# Minibinder variants against the mercuric resistance operon regulatory protein

The target is the bacterial mercuric resistance operon regulatory protein.

Target sequence: MNNLTIGQAAELAGVGVETIRFYERQGLIEQPPKPPEGFRVYPAETIRKIRFIRRAKQIGFTLKEIRELLGFYFDTGISCADVRERAMVKIADMEARIAALKRMKAALQTLVDECGNGDDSCPILESLADDD

Starting binder sequence: FDAFLEDALDVNEDLIDDLGGVGPEEEIAHGRRFIRFALDENPVTEDLSPAQKQALFEEFERRLRARQ

The two are predicted to dock like this:
């Protein structure tokens, strides 16, 4: 049995100890009971939940969405169709973000192309500074 | 907001106990990270403006330092 403290659990999960405490207060993970002596012991399942939360946040899920996903995965059998539908919504969101970034890249590239031969002014900086 | 700040201070104190106790500056650092994370992620503070969040952060830190 692994007897992991909050500090060791944080290290293994790749988050700060404050993040674990916050997830506990939000009800995303269960806080282990405080023993009469020593420190709270974090089970392997809790570490897996923390890693799941971290990865889902990296993909772009909100904490509200993550709470629902945790229920599907850890508390009930996985419904692949439900998870697939939510993933497709996130892919569409990502596609919209990519399109916006491409438009911003193209605009910046145009400004870079307009940056002249040793001029007194910089079109890139002027565009950022004077964007009324 | 008093109740929000006092709960956050109590949670940070419990965190410090779980770490086996730390020095005053390290406790302040942990508290600053916690309250920043809580203000950014907690639905209770979702509707606050950036200025209101900054004011709560500063008041949290003031109370945290006063507990030292």
């Amino acid at each position: 049995m692994n007897n992991l403290t909050i500090g060791q659990a944080a290290e293994l999960a790749g988050v700060g100890v404050e993040t674990i405490r916050f997830y506990e207060r939000q009800g995303l993970i269960e806080q282990p009971p405080k023993p009469p002596e020593g420190f709270r012991v974090y089970p392997a399942e809790t570490i897996r939940k923390i890693r799941f939360i971290r990865r889902a946040k990296q993909i772009g899920f909100t904490l509200k969405e993550i709470r629902e996903l945790l229920g599907f995965y850890f508390d009930t059998g996985i419904s692949c169709a439900d998870v697939r539908e939510r993933a497709m919504v996130k892919i569409a969101d990502m596609e919209a973000r990519i399109a916006a970034l491409k438009r911003m890249k193209a605009a910046l590239q145009t400004l870079v192309d307009e940056c002249g031969n040793g001029d007194d002014s910089c079109p890139i900086l002027e565009s950022l500074a004077d964007d009324d | 907001f008093d109740a929000f700040l006092e709960d956050a201070l109590d949670v940070n104190e419990d965190l410090i106990d779980d770490l086996g106790g730390v020095g005053p500056e390290e406790e302040i650092a942990h508290g600053r990270r916690f309250i920043r994370f809580a203000l950014d992620e907690n639905p209770v503070t979702e509707d606050l403006s950036p200025a209101q969040k900054q004011a709560l952060f500063e008041e949290f830190e003031r109370r945290l330092r006063a507990r030292q």

All structures and binding effects here are computed predictions, not measurements.

Design 1. With D14->L and L15->Q in place, the binder is predicted to fall far short of its parent, the starting sequence. The parent's D14 forms salt bridges with target R21 and R40, while its L15 nestles against target I6, V17, E18 and R21. The variant has no reliable pose, and losing either the charge or the hydrophobic packing could be responsible.

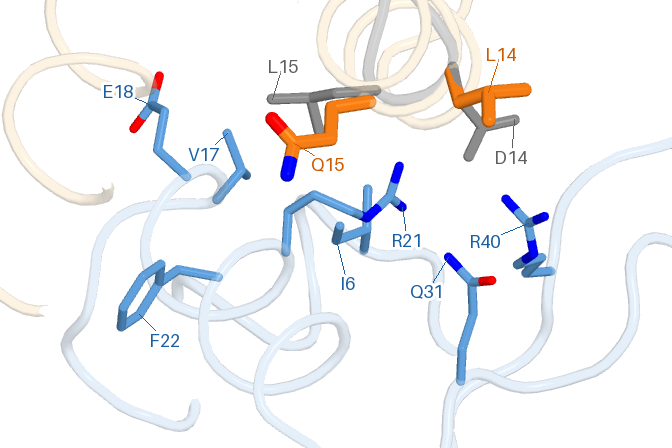
D14->L and L15->Q on the parent's pose near target V17, R21 and R40, with old side chains gray, new ones orange and target residues blue. The close-ups each come from a single predicted structure, whose polar contacts are dashed; some don't hold up in repeat predictions, and the text doesn't count them.

Design 2. With F37->Q and E41->M, modeled binding drops sharply. The parent's F37 rests on target T19 and F22, and its E41 touches target F22 and L63 while pairing with K57. The variant cannot be placed confidently, but polar glutamine is probably a poor replacement for a hydrophobic ring.

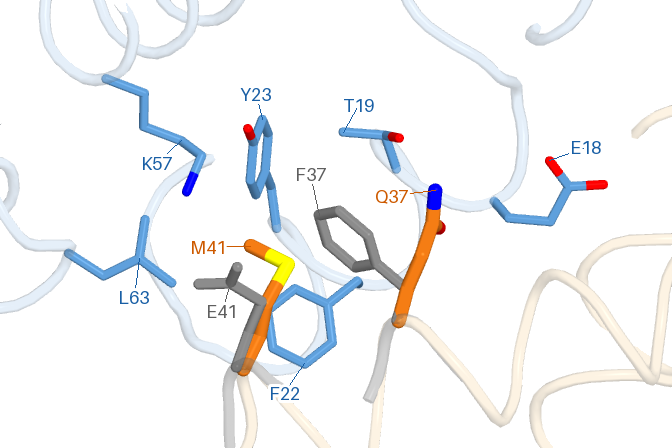
F37->Q and E41->M on the parent's pose, near target T19, F22 and K57.

Design 3. Predicted affinity for the variant with H30->R and E41->N goes down. The parent's H30 hydrogen-bonds to target E18, and its E41 reaches target F22, K57 and L63. The new pose is uncertain, though a short, neutral asparagine may lack the reach to replace glutamate.

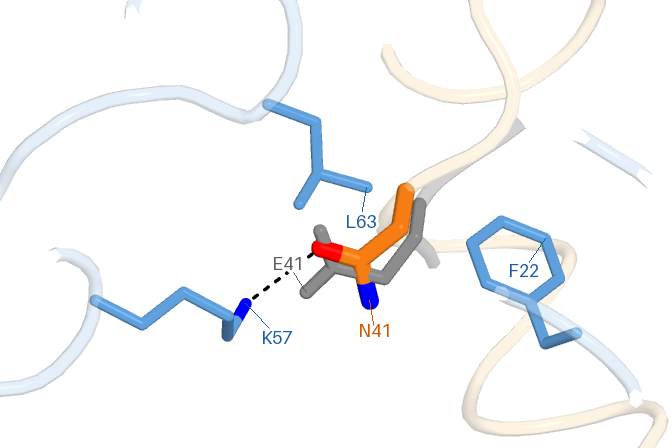
E41->N with target F22, K57 and L63.

Design 4. The computed affinity conferred by H30->R and F34->Y roughly equals the parent's. R30 replaces the hydrogen bond to target E18 with a salt bridge. Y34 still lies against target E18 and F22 but leaves R21, while binder D14 gains a hydrogen bond to target Q31. These changes may offset one another, and the parent stays.

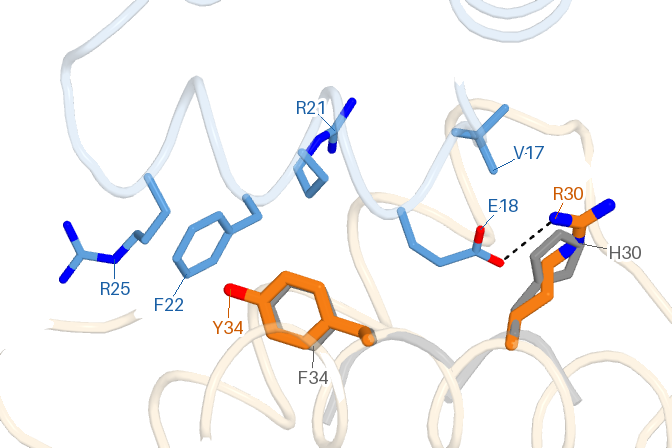
H30->R and F34->Y beside target E18, R21 and F22.

Design 5. With F37->H and A38->L in place, the binder is expected to underperform the parent by a wide margin. Both original residues lean on target F22, and the variant finds no convincing pose. Histidine may be too polar for this patch, or leucine too bulky for alanine's place.

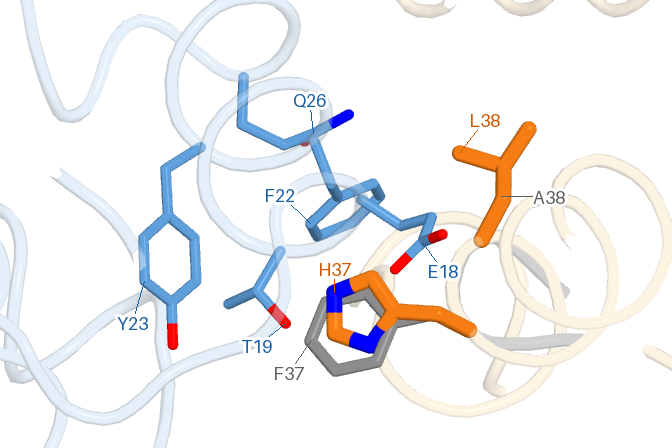
F37->H and A38->L on the parent's pose, near target T19, F22 and Q26.

Design 6. With L15->F and A38->L, predicted binding falls steeply. The parent's L15 fits among target I6, V17, E18 and R21, and its A38 meets target F22. Both replacements are hydrophobic but larger, which suggests crowding, although there is no dependable pose to check.

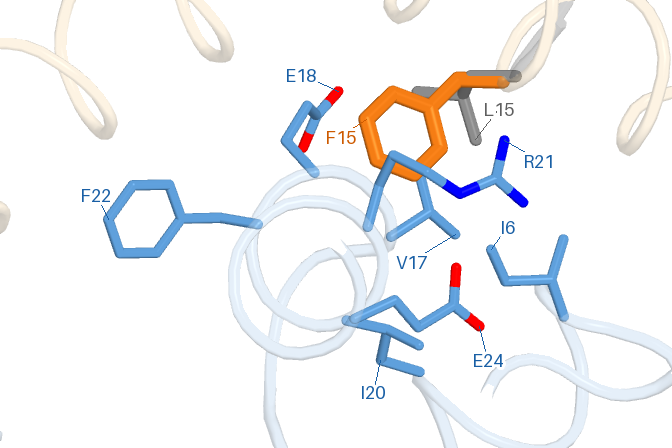
L15->F on the parent's pose, among target I6, V17, E18 and R21.

Design 7. Predicted affinity for the variant with D14->N and D18->Q goes far down. Each of these first-helix aspartates forms salt bridges with target R21 and R40. The amides remain polar, yet no clear pose emerges, suggesting that this arginine pair needs negative charge opposite it.

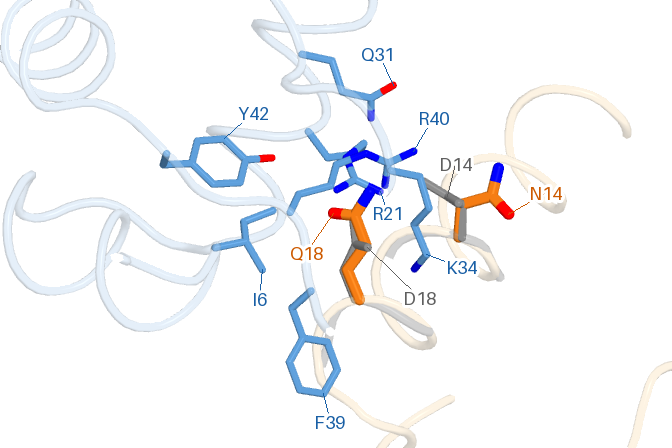
D14->N and D18->Q on the parent's pose, near target R21, Q31 and R40.

Design 8. The modeled affinity conferred by L15->D and E41->F trails the parent's badly. The first substitution puts a charge where leucine meets target I6 and V17, close to acidic E18. The second removes the partner of target K57. Either could hurt, and the new contacts are uncertain.

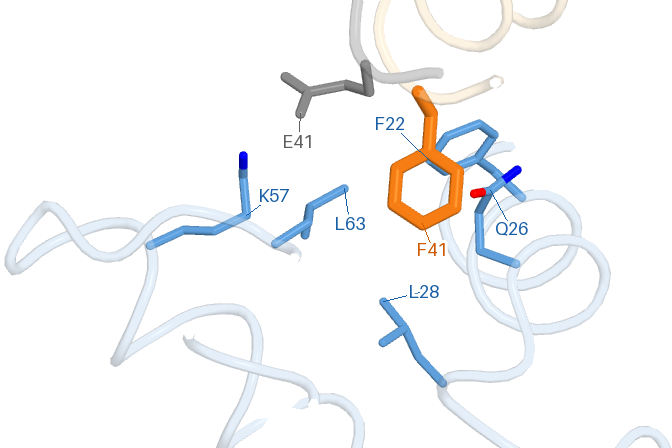
E41->F on the parent's pose, near target F22, K57 and L63.

Design 9. With F34->Y and N42->D in place, the binder is predicted to outbind the parent. Y34 preserves the ring's packing against target E18, R21 and F22. D42, in the loop after the binder's second helix, stays against target F22 and adds a hydrogen bond to Q26. That bond may help, though neither substitution is tested alone. This design becomes the parent.

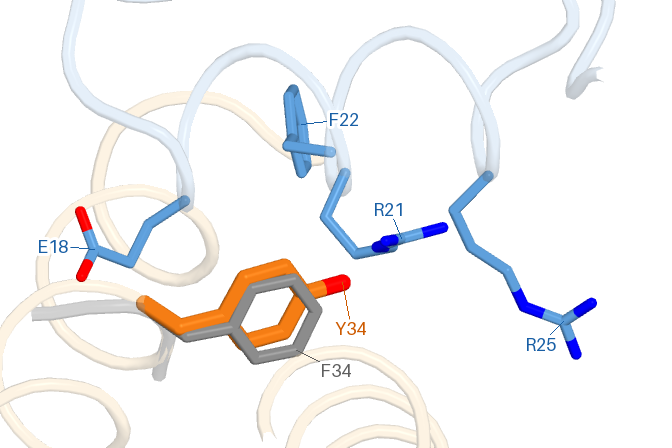
F34->Y beside target E18, R21 and F22.

Design 10. With F37->L and E41->M, modeled binding goes up. This parent's F37 covers target T19, F22 and Y23, whereas L37 sits on target E18 and T19. M41 gives up the salt bridge to target K57 and instead packs along F22, K57 and L63. Methionine is evidently tolerated here, which casts suspicion on the glutamine in design 2, although the parents differ. Both substitutions carry forward.

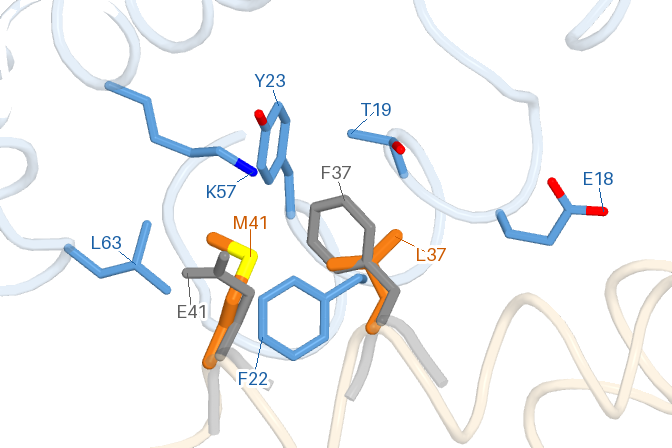
F37->L and E41->M with target T19, F22, K57 and L63.

Design 11. Predicted affinity for the variant with D7->N and L37->N plunges. Binder D7's salt bridge to target R25 disappears, as does L37's packing against target E18 and T19, and neither asparagine holds a lasting contact. Binder Y34, M41 and D42 also lose interactions, suggesting a broader loosening.

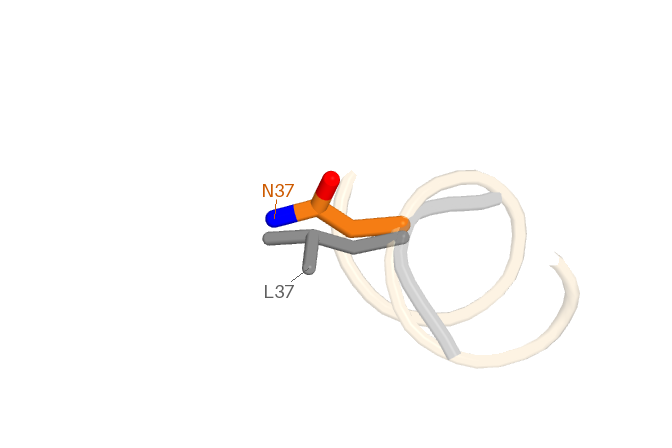
L37->N, with the parent laid onto the new pose and no target residue near enough to draw.

Design 12. The computed affinity conferred by V11->D and D42->Y trails the parent's. V11 touches target R21 and R25, while D11 keeps only the latter and forms a salt bridge with it. Binder D7 loses its own bridge to that arginine, so the acids may compete. Y42 lies against target F22 and Q26 but lacks aspartate's hydrogen bond.

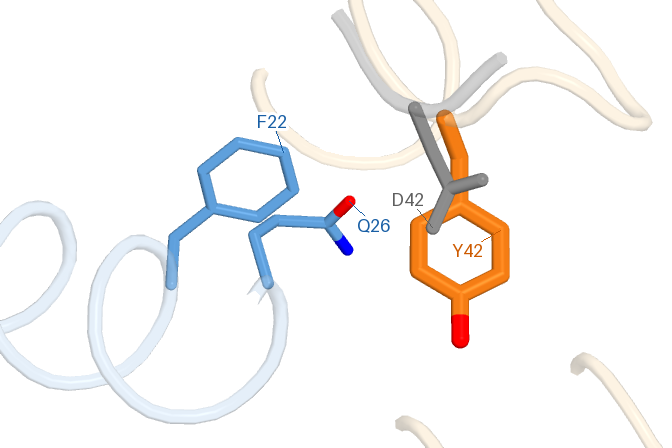
D42->Y beside target F22 and Q26.

Design 13. With V11->K and D42->H in place, the binder is predicted to bind far more weakly than the parent. No trustworthy pose results. Lysine would bring positive charge to valine's spot beside target R21 and R25, so repulsion is plausible, and histidine may not preserve the hydrogen bond to target Q26.

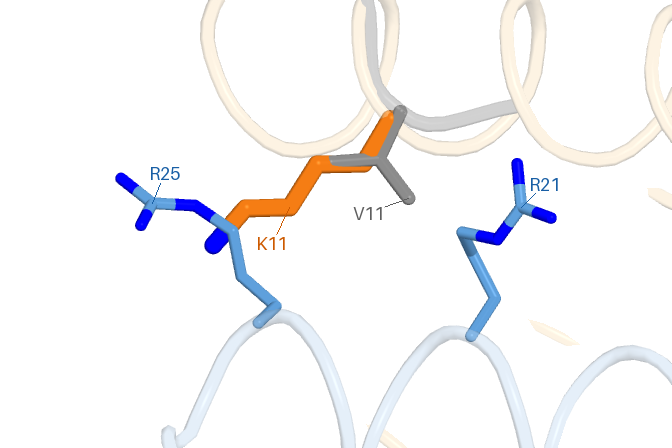
V11->K on the parent's pose, beside target R21 and R25.

Design 14. With V11->A and L37->I, predicted binding rises. A11 still touches target R21 and R25, and binder D14 gains a backbone hydrogen bond with target R21, perhaps because alanine allows a closer approach. I37, branched differently from leucine, keeps target E18 and T19 and also reaches F22. The pair shares the credit and passes into the new parent.

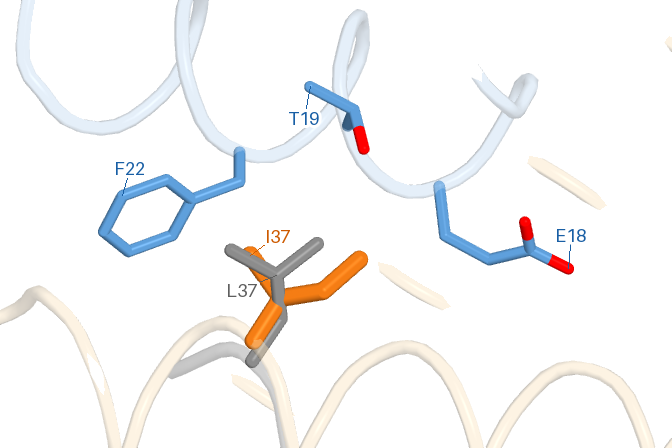
L37->I against target E18, T19 and F22.

Design 15. Predicted affinity for the variant with L15->M and D18->Y drops a long way. M15 retains leucine's contacts with target V17, E18 and R21. Y18 trades the salt bridges to target R21 and R40 for wider packing and hydrogen bonds to Q31 and R40. Meanwhile, binder A11 leaves target R21, and binder D14 loses hydrogen bonds to target R21 and Q31. The new contacts may not repay these losses.

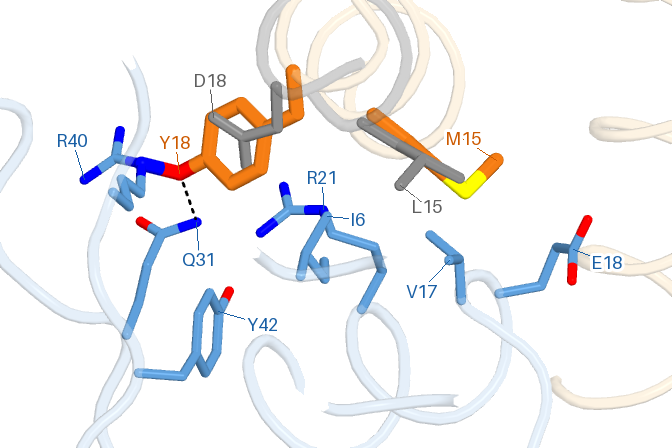
L15->M and D18->Y with target V17, R21, Q31 and R40.

Design 16. The modeled affinity conferred by I37->Y and D42->T is below the parent's. Y37 leaves target E18, keeps T19 and F22, reaches K57 and hydrogen-bonds to Y23. T42 only grazes target F22 and Q26, losing aspartate's hydrogen bond. That loss may outweigh any benefit from tyrosine, but the effects cannot be separated.

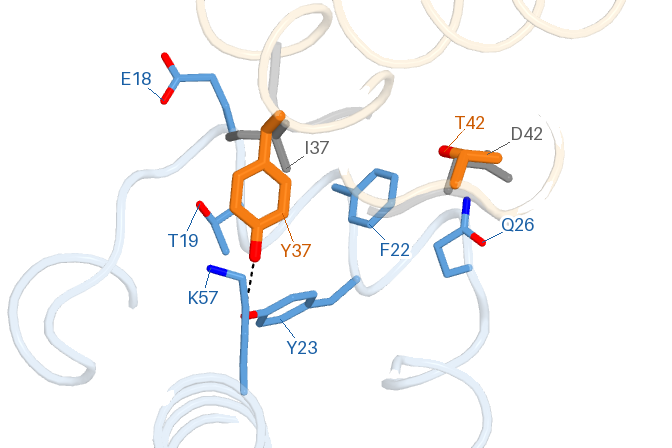
I37->Y and D42->T with target F22, Y23, Q26 and K57.

Design 17. With D7->V and A38->W in place, the binder is expected to bind much less well than the parent. V7 loses the salt bridge to target R25 and finds no stable substitute. W38 extends alanine's contact with target F22 to R25, which binder D14 now pairs with. However, D14 loses its backbone hydrogen bond with target R21, and binder D42 leaves target F22, suggesting that the large ring shifts the fit.

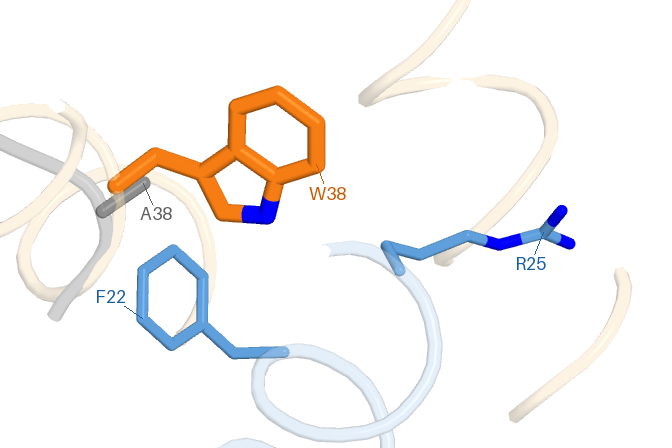
A38->W beside target F22 and R25.

The best overall is design 14, predicted to bind far better than the start. It carries V11->A, F34->Y, F37->I, E41->M and N42->D.

Final binder sequence: FDAFLEDALDANEDLIDDLGGVGPEEEIAHGRRYIRIALDMDPVTEDLSPAQKQALFEEFERRLRARQ

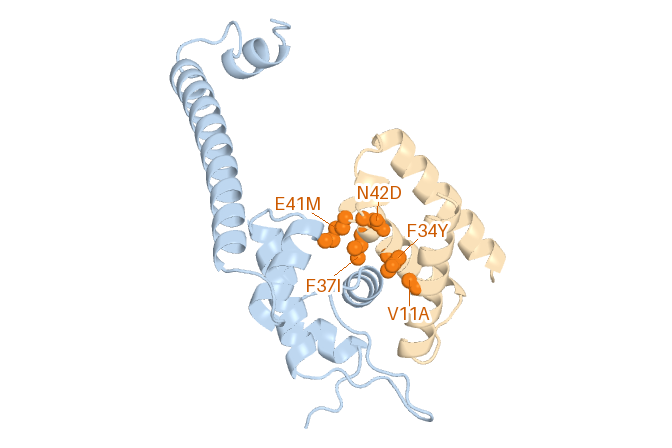
The final complex, with the target pale blue, the binder pale orange and side chains that differ from the start as orange spheres.

Because the substitutions come in pairs, preferences at single positions are inferences. On the binder's first helix, the predictions favor acids facing arginines: D7 for target R25, and D14 and D18 for target R21 and R40. Between them, they favor a small, uncharged residue at position 11 and leucine at 15.

On the second helix, the best model keeps H30 and R33 as polar partners for target E18. It surrounds target F22 with an aromatic ring at binder position 34, isoleucine at 37, alanine at 38 and methionine at 41, followed by a loop aspartate at 42 that hydrogen-bonds to target Q26. The predictions argue against neutralizing the first helix's interface acids, placing charge at 11 or 15, making 37 polar or adding bulk at 38.